Mutating a helical minibinder against a 2'-5' RNA ligase

The surface that this minibinder covers on the 2'-5' RNA ligase from unclassified Roseateles consists mostly of loops, with contributions from nearby strands. It mixes aromatic side chains with arginines and exposed backbone groups. All structures and binding outcomes described here come from computation, and none has been measured.

Target sequence: MTVPRYLFVALPPQAVVDALKTFLDDQGLTSQLGGTMFQPFNWHQSLSGQFWQTAGIEAKLRAAGELLSARQVEFQMNRIVGRGTHWEFKPFGNPPGFTDLLAAVQAALRAVGVSDRGGHSPHMTVSYWAPTALRSVKIGPPIRWTIDTVSLVCGMADQSGYRYELVRQWPLHAAAPKAQHELFPDEGN

Starting binder sequence: SEEAIVNNYINGILDAAGYEGPDNPAERALIARIAREFLPDAPPSVRRRVRRLLRELGRRFRFR

Predicted complex (target, then binder):
Amino acid sequence: MTVPRYLFVALPPQAVVDALKTFLDDQGLTSQLGGTMFQPFNWHQSLSGQFWQTAGIEAKLRAAGELLSARQVEFQMNRIVGRGTHWEFKPFGNPPGFTDLLAAVQAALRAVGVSDRGGHSPHMTVSYWAPTALRSVKIGPPIRWTIDTVSLVCGMADQSGYRYELVRQWPLHAAAPKAQHELFPDEGN
Amino acid sequence: SEEAIVNNYINGILDAAGYEGPDNPAERALIARIAREFLPDAPPSVRRRVRRLLRELGRRFRFR
Repeated sequence: MTVPRYLFVALPPQAVVDALKTFLDDQGLTSQLGGTMFQPFNWHQSLSGQFWQTAGIEAKLRAAGELLSARQVEFQMNRIVGRGTHWEFKPFGNPPGFTDLLAAVQAALRAVGVSDRGGHSPHMTVSYWAPTALRSVKIGPPIRWTIDTVSLVCGMADQSGYRYELVRQWPLHAAAPKAQHELFPDEGN
Repeated sequence: SEEAIVNNYINGILDAAGYEGPDNPAERALIARIAREFLPDAPPSVRRRVRRLLRELGRRFRFR
């Protein structure tokens, strides 16, 4: 069995992480989570399945990232919920463009011959082994961020613990190449 | 602290196993394999505590 383990993710900006931590503190949820809280430096939105280390896998994943072409996604966290021991931040519904981003990552992976199971929902895990379930708690106002990059990360374990390490990042496009032109057509239409 | 490192290892192992709570149990064999890959660099006391806690969670959460 090889380690490390790779995946494509969207990483929340530090300001978003800090706002979410403040929300947890303000709601008294930090104390309920205690030591079970997934370390905030590992918080992420998955954009792909997991890829275990095999010969050449990182080179293929880097090549997939170079082929990736997708639009930025306006992402947000509207609530925290805990079904059983798994607590997660979630939006209401599916952010516009999120499904297209997932499809673009899958297409890039297919182009380099890497299978991916796909099918991720918008969420970020807060705990895998929380002591109790949690009925949904609204985050008002929602904590928003623009997913403007896709990151390839590698799960690493060493004497100080477990962390995701950044391998490479790729920018996303603000709009489709012809979006501005199509919004202001020739005056005859 | 050592407790924080132990808890972080548990999180990493469950994250890597794809554990999503009692309704979507992770495989016991997969969790064990991931622990074998993650723990060799951990201090001996951390390894012992992580293994102990994973056994307890396995009983509680019904790992497959």

The binder has 64 residues in three helices. Helix 1 supplies most of the interface, meeting target Y128, W129 and Y162, and the following loop reaches target R83 and H86. Helix 2 lies by target V3 and A157, and helix 3 by target T85 and W129. Each variant is made from, and compared with, the working design, meaning the best design so far.

Against the target, the L14F form is predicted to perform better than the starting design. In helix 1, leucine touches target Y128 and W129, whereas phenylalanine rests on Y128 alone. Binder N7 also takes over from binder N11 the hydrogen bonds to target W129 and the M37 backbone. An aromatic ring plausibly suits this aromatic patch, and L14F enters the working design.

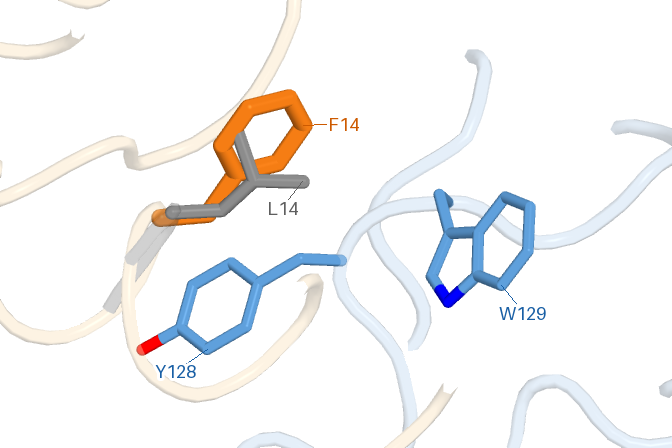
L14F beside target Y128 and W129, with the old side chain in gray, the new one in orange and target residues in blue. Only one of the repeated predictions is pictured each time, with dashes for its possible hydrogen bonds; a bond that most other predictions lack is treated as absent in the text.

G21D, applied to this binder, yields a looser predicted binder. The loop glycine grazes target R83 and H86, while aspartate finds no lasting contact, despite its potential attraction to arginine. The loop may need the backbone freedom of glycine, which is retained.

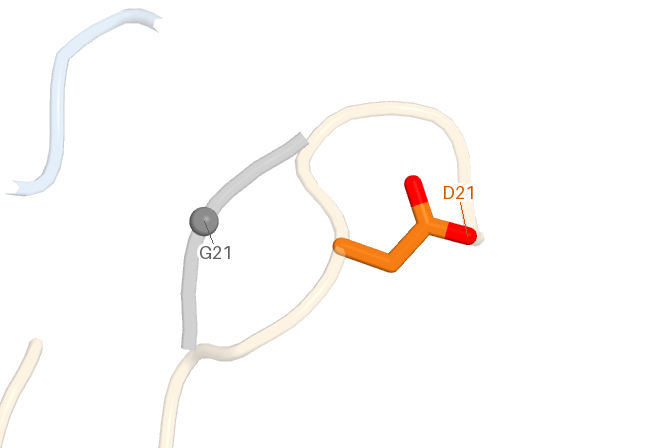
G21D, with the old binder laid onto the new pose and no target residue near enough to draw.

The I34L variant keeps about the same predicted affinity. Isoleucine in helix 2 lies against target W52; leucine gives up that contact, but neighbouring binder R33 picks it up. The exchange may even out, and the working design keeps I34.

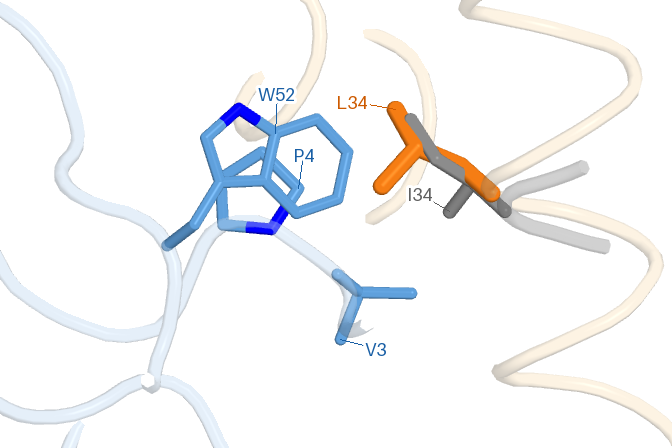
I34L with target V3, P4 and W52.

The form carrying N11F, G18T and F61H is computed to perform far worse than the working design. Binder N11, in helix 1, hydrogen-bonds to the backbone of target T36 and Y128. Phenylalanine cannot, and instead lies among target F38, H44 and Y162. Threonine in the loop only brushes the target, and histidine in helix 3 loses the contact with target T85. The missing hydrogen bonds are a plausible cause, though no mutation is isolated.

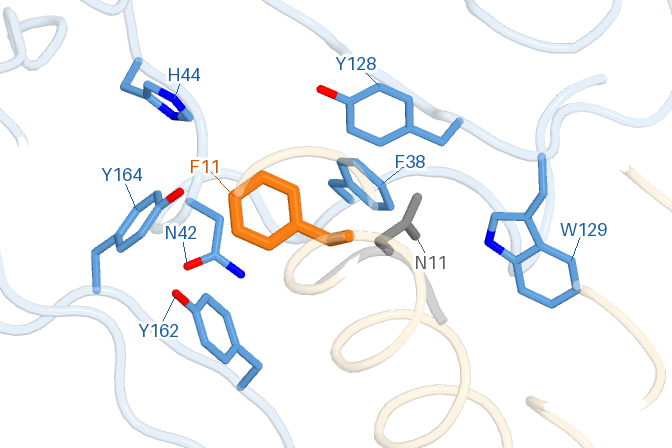
N11F among target F38, N42, H44, Y128, W129, Y162 and Y164.

L53F yields a binder expected to hold the target more loosely. Either side chain reaches target W129 from helix 3, but with phenylalanine present, binder N7 loses its hold on that tryptophan and binder F14 comes into contact with it. The larger ring may crowd this shared site, and leucine stays.

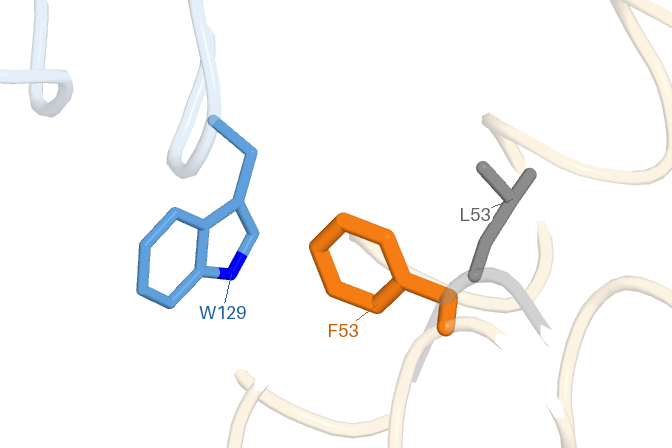
L53F beside target W129.

The A42K variant loses much of its predicted affinity. Alanine, in the loop after helix 2, only skims target Q159. Lysine leans on target D158 without forming a salt bridge, and binder N7 loses its hydrogen bond to target W129. These contacts do not readily explain so large a loss.

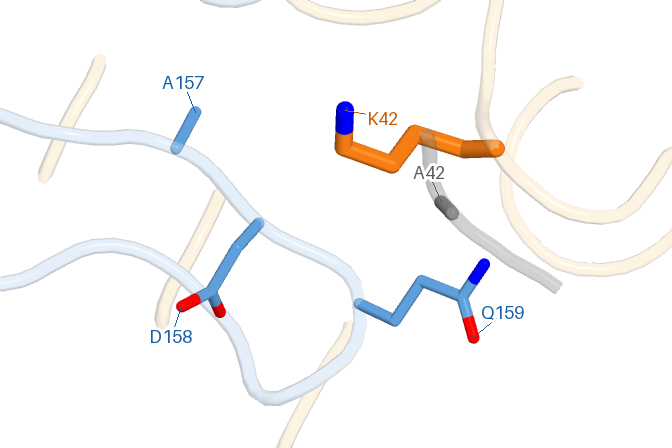
A42K with target A157, D158 and Q159.

With Y9K, G12M and F38M, the binder performs far worse in the model. In helix 1, lysine forfeits the contacts of tyrosine with target D158 and G161, while methionine puts bulk against target F38, Y162 and Y164 where glycine had no side chain. Binder M38, in helix 2, keeps target Y162 but loses A157. Either crowding or lost packing could be responsible, and the set is dropped.

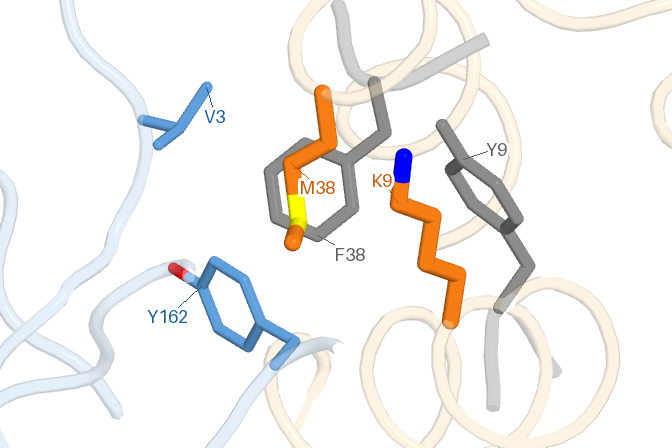
F38M and Y9K with target V3 and Y162, the old binder laid onto the new pose.

I10M, Y19T and F38L together yield a looser predicted binder. Methionine preserves the contact of helix 1 with target W129, and leucine still covers target A157 and Y162 while adding V3. In the loop, the short threonine scarcely reaches target Y128, on which tyrosine rests. That weakened contact may matter, but its effect cannot be separated from the others.

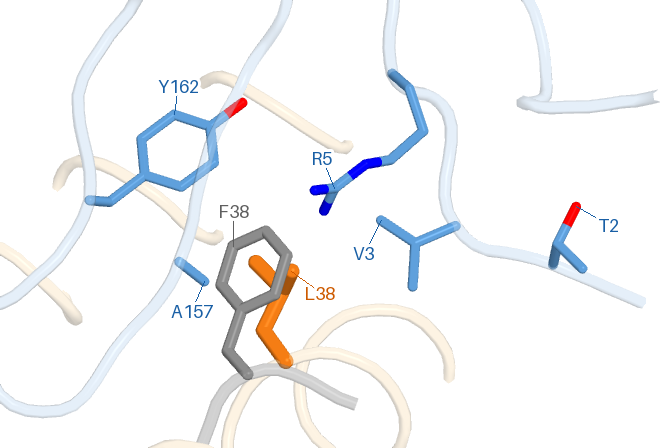
F38L with target T2, V3, R5, A157 and Y162.

The N7R, N8W and N11M variant suffers a large loss of predicted affinity. In the working design, these helix 1 asparagines hydrogen-bond to the target backbone at G35, T36, M37, Y128 and Y162. The variant cannot be placed reliably on the target, so its contacts are unknown. Bulky replacements probably fit poorly where compact amides approach the main chain.

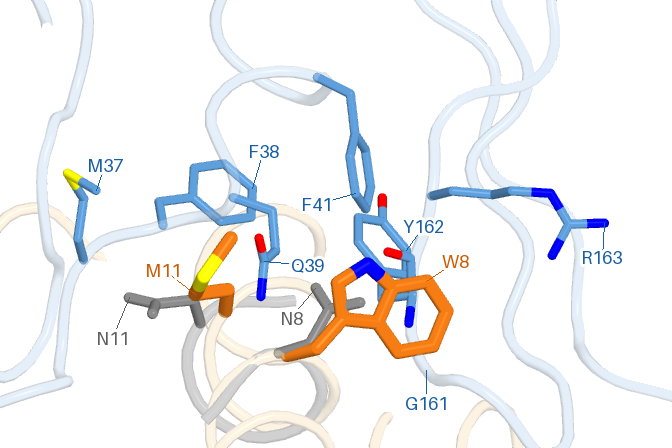
N8W and N11M near target M37, F38, Q39 and Y162, with the variant laid onto the earlier design's pose.

Against the target, the E20H, F38H and L53F form is predicted to perform far worse. Binder H20 loses the faint loop contacts of glutamate with target R83 and H86. Binder H38 still meets target A157 and Y162, though with a more polar ring, and binder F53 stays on target W129. L53F is unfavorable alone, and the histidines may add to its cost.

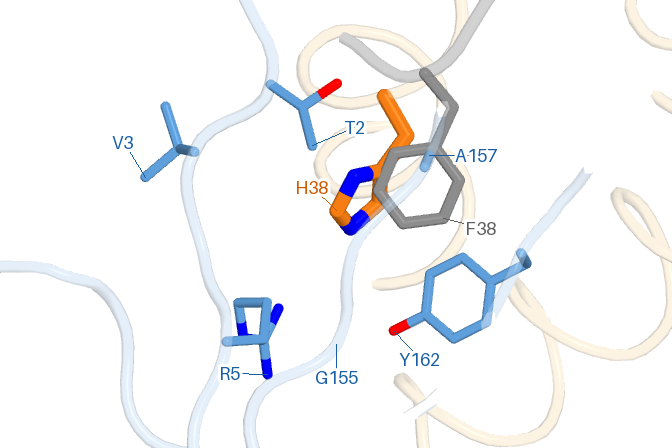
F38H with target T2, V3, R5, G155, A157 and Y162.

D15E, E20A and E37D, applied together, yield a looser binder in the model. Binder D15, in helix 1, forms a salt bridge with target R5 and hydrogen bonds with target Y128 and Y164. The longer glutamate keeps those hydrogen bonds and reaches target H44, but the salt bridge passes to binder D37 in helix 2. Binder A20 gains a backbone hydrogen bond to target H86. Aspartate may fit position 15 better, although this variant does not isolate it.

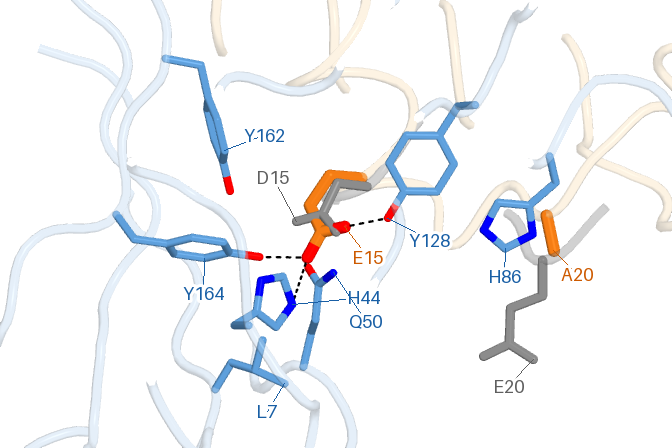
D15E and E20A with target H44, Q50, H86, Y128, Y162 and Y164.

The F61M variant gains predicted affinity. Phenylalanine in helix 3 sits against target T85, whereas methionine only brushes T85 and Y128. Meanwhile, binder N8 gains a hydrogen bond to the target S160 backbone, and binder D15 gains one to target Y162. The flexible side chain may let helix 1 settle more favorably, and F61M is carried forward.

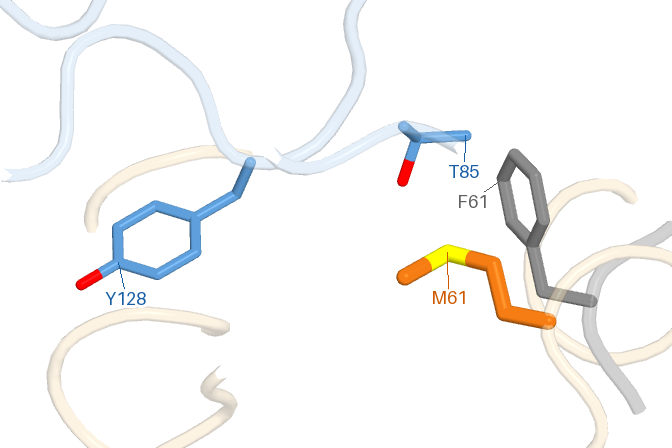
F61M beside target T85 and Y128.

The N24G form is computed to perform far worse than the updated working design. Neither residue at this loop position makes lasting contact with the target, so direct contacts offer no explanation. Glycine might loosen the loop and disturb helix 1, where binder N7 loses hydrogen bonds to target M37 and W129.

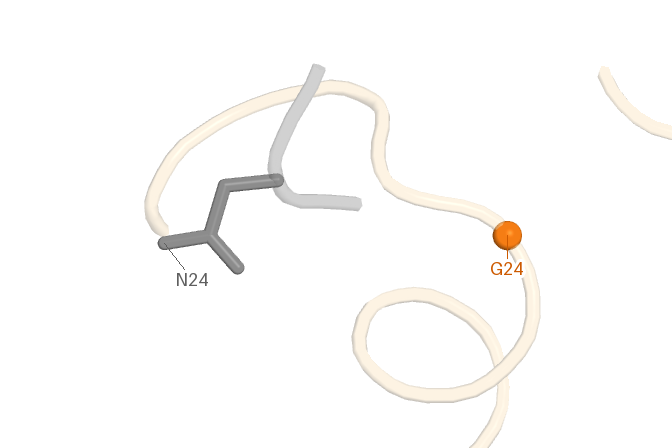
N24G, with the old binder laid onto the new pose and no target residue within drawing distance.

I5V yields a much looser predicted binder. Isoleucine, early in helix 1, rests on target S160, and with valine no dependable binding arrangement emerges. The shorter side chain may weaken packing or the helix itself, but the contacts leave the size of the effect unexplained.

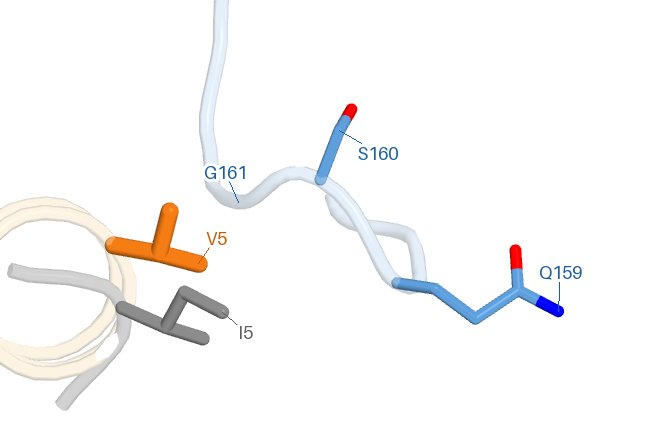
I5V with target Q159, S160 and G161.

The N7E, Y9I and E20D variant gains affinity in the prediction. Glutamate lies against target G35 and W129 without the hydrogen bonds of asparagine, and isoleucine keeps target G161 while giving up the bond to the D158 backbone. Binder D20 replaces glancing contacts with hydrogen bonds from its backbone to target R83 and H86. Binder N11, F14 and R60 also pick up contacts with target W129. A better anchored loop and a more enclosed tryptophan may explain the gain, which belongs to the set as a whole. All three mutations join the working design.

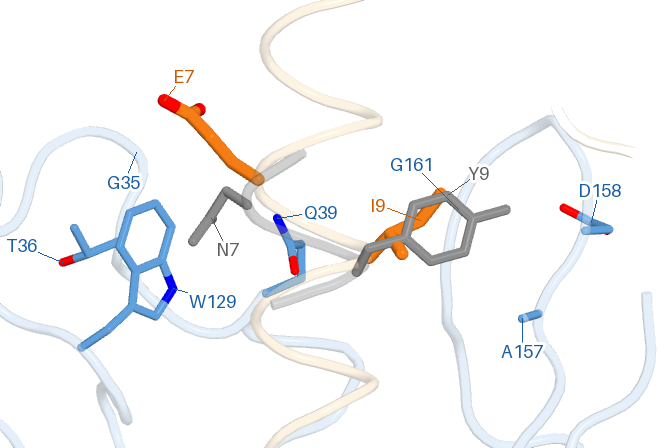
N7E and Y9I with target G35, T36, Q39, W129, A157, D158 and G161.

Against the target, the E7K, L30M and L57M form is expected to perform far worse. Beforehand, binder E7 and L57 both touch target W129, while binder L30 in helix 2 has no stable target contact. The variant has no trustworthy placement, so charge reversal, disturbed packing and an altered fold all remain possible causes.

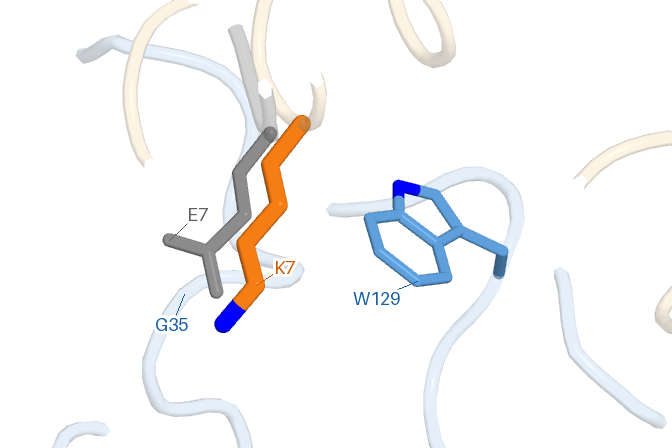
E7K beside target G35 and W129.

I9F, L30A and F38I yield a far looser modelled binder. Binder F9 still meets target G161, and binder I38 keeps target A157 and Y162 but loses V3. Binder F14 also parts from target W129, and binder D15 from target Y162. Alanine at position 30 stays off the interface and could weaken the binder's own packing, though no single cause is established.

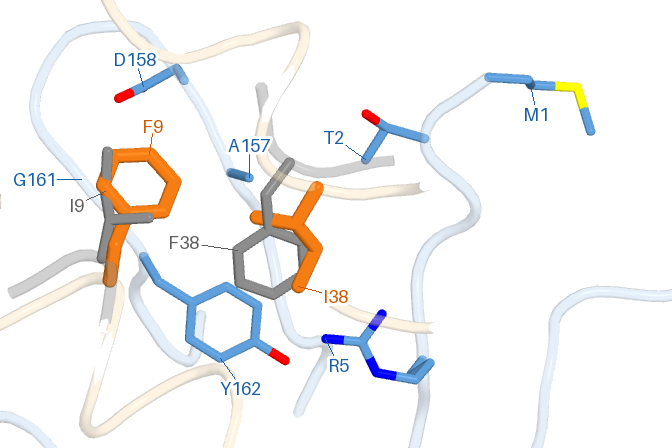
F38I and I9F with target M1, T2, R5, A157, D158, G161 and Y162.

The E7T, F14L and A17S variant loses a great deal of predicted affinity. Threonine and leucine touch the same target residues as their predecessors, and serine, like alanine, makes no persistent contact. Elsewhere in helix 1, binder I5, N8 and I9 lose packing against the target loop from S160 to Y162. The result agrees with the earlier preference for binder F14, but the other mutations may contribute, and none is kept.

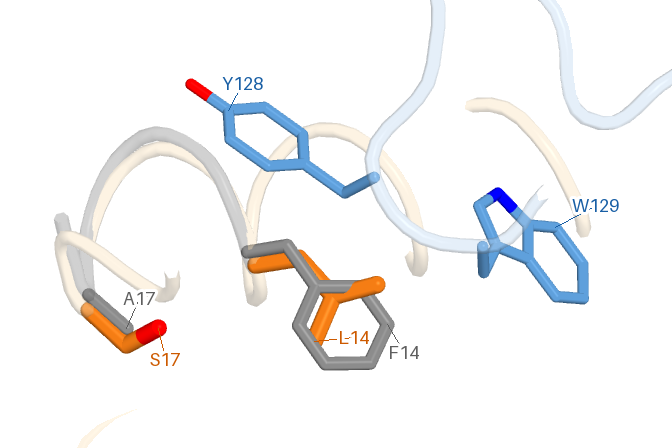
F14L and A17S with target Y128 and W129.

The best design overall carries N7E, Y9I, L14F, E20D and F61M. It is predicted to bind far better than the starting design, and its interface is modelled with confidence.

Final binder sequence: SEEAIVENIINGIFDAAGYDGPDNPAERALIARIAREFLPDAPPSVRRRVRRLLRELGRRMRFR

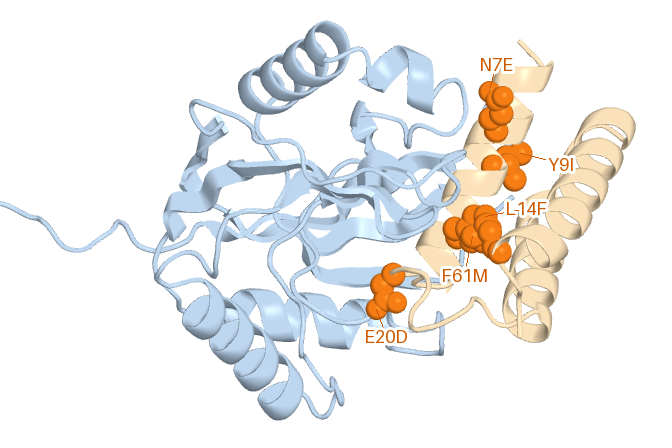
The whole final complex, with the target in pale blue, the binder in pale orange and side chains that differ from the start as orange spheres.

The predictions favor a binder that surrounds target Y128 and W129 with hydrophobic groups while placing short polar side chains within helix 1. Binder position 14 prefers phenylalanine to leucine, and position 61 prefers methionine to phenylalanine, each shown by a single mutation. Binder I10, Y19, L53 and L57 complete this cover, while binder I5, I9 and F38 lie against the target stretch from A157 to Y162. Binder N8, N11 and D15 supply hydrogen bonds, and acidic residues at positions 7 and 20 are favored alongside I9, although the evidence for these positions comes from combined mutations.

The predictions argue against bulky replacements for the helix 1 asparagines, phenylalanine at binder position 53 and valine at position 5. Every variant that replaces binder F38 also fares worse, always with other mutations present. The binder's loops call for equal care: the predictions favor keeping G21, N24 and A42, even though these residues have little or no contact with the target.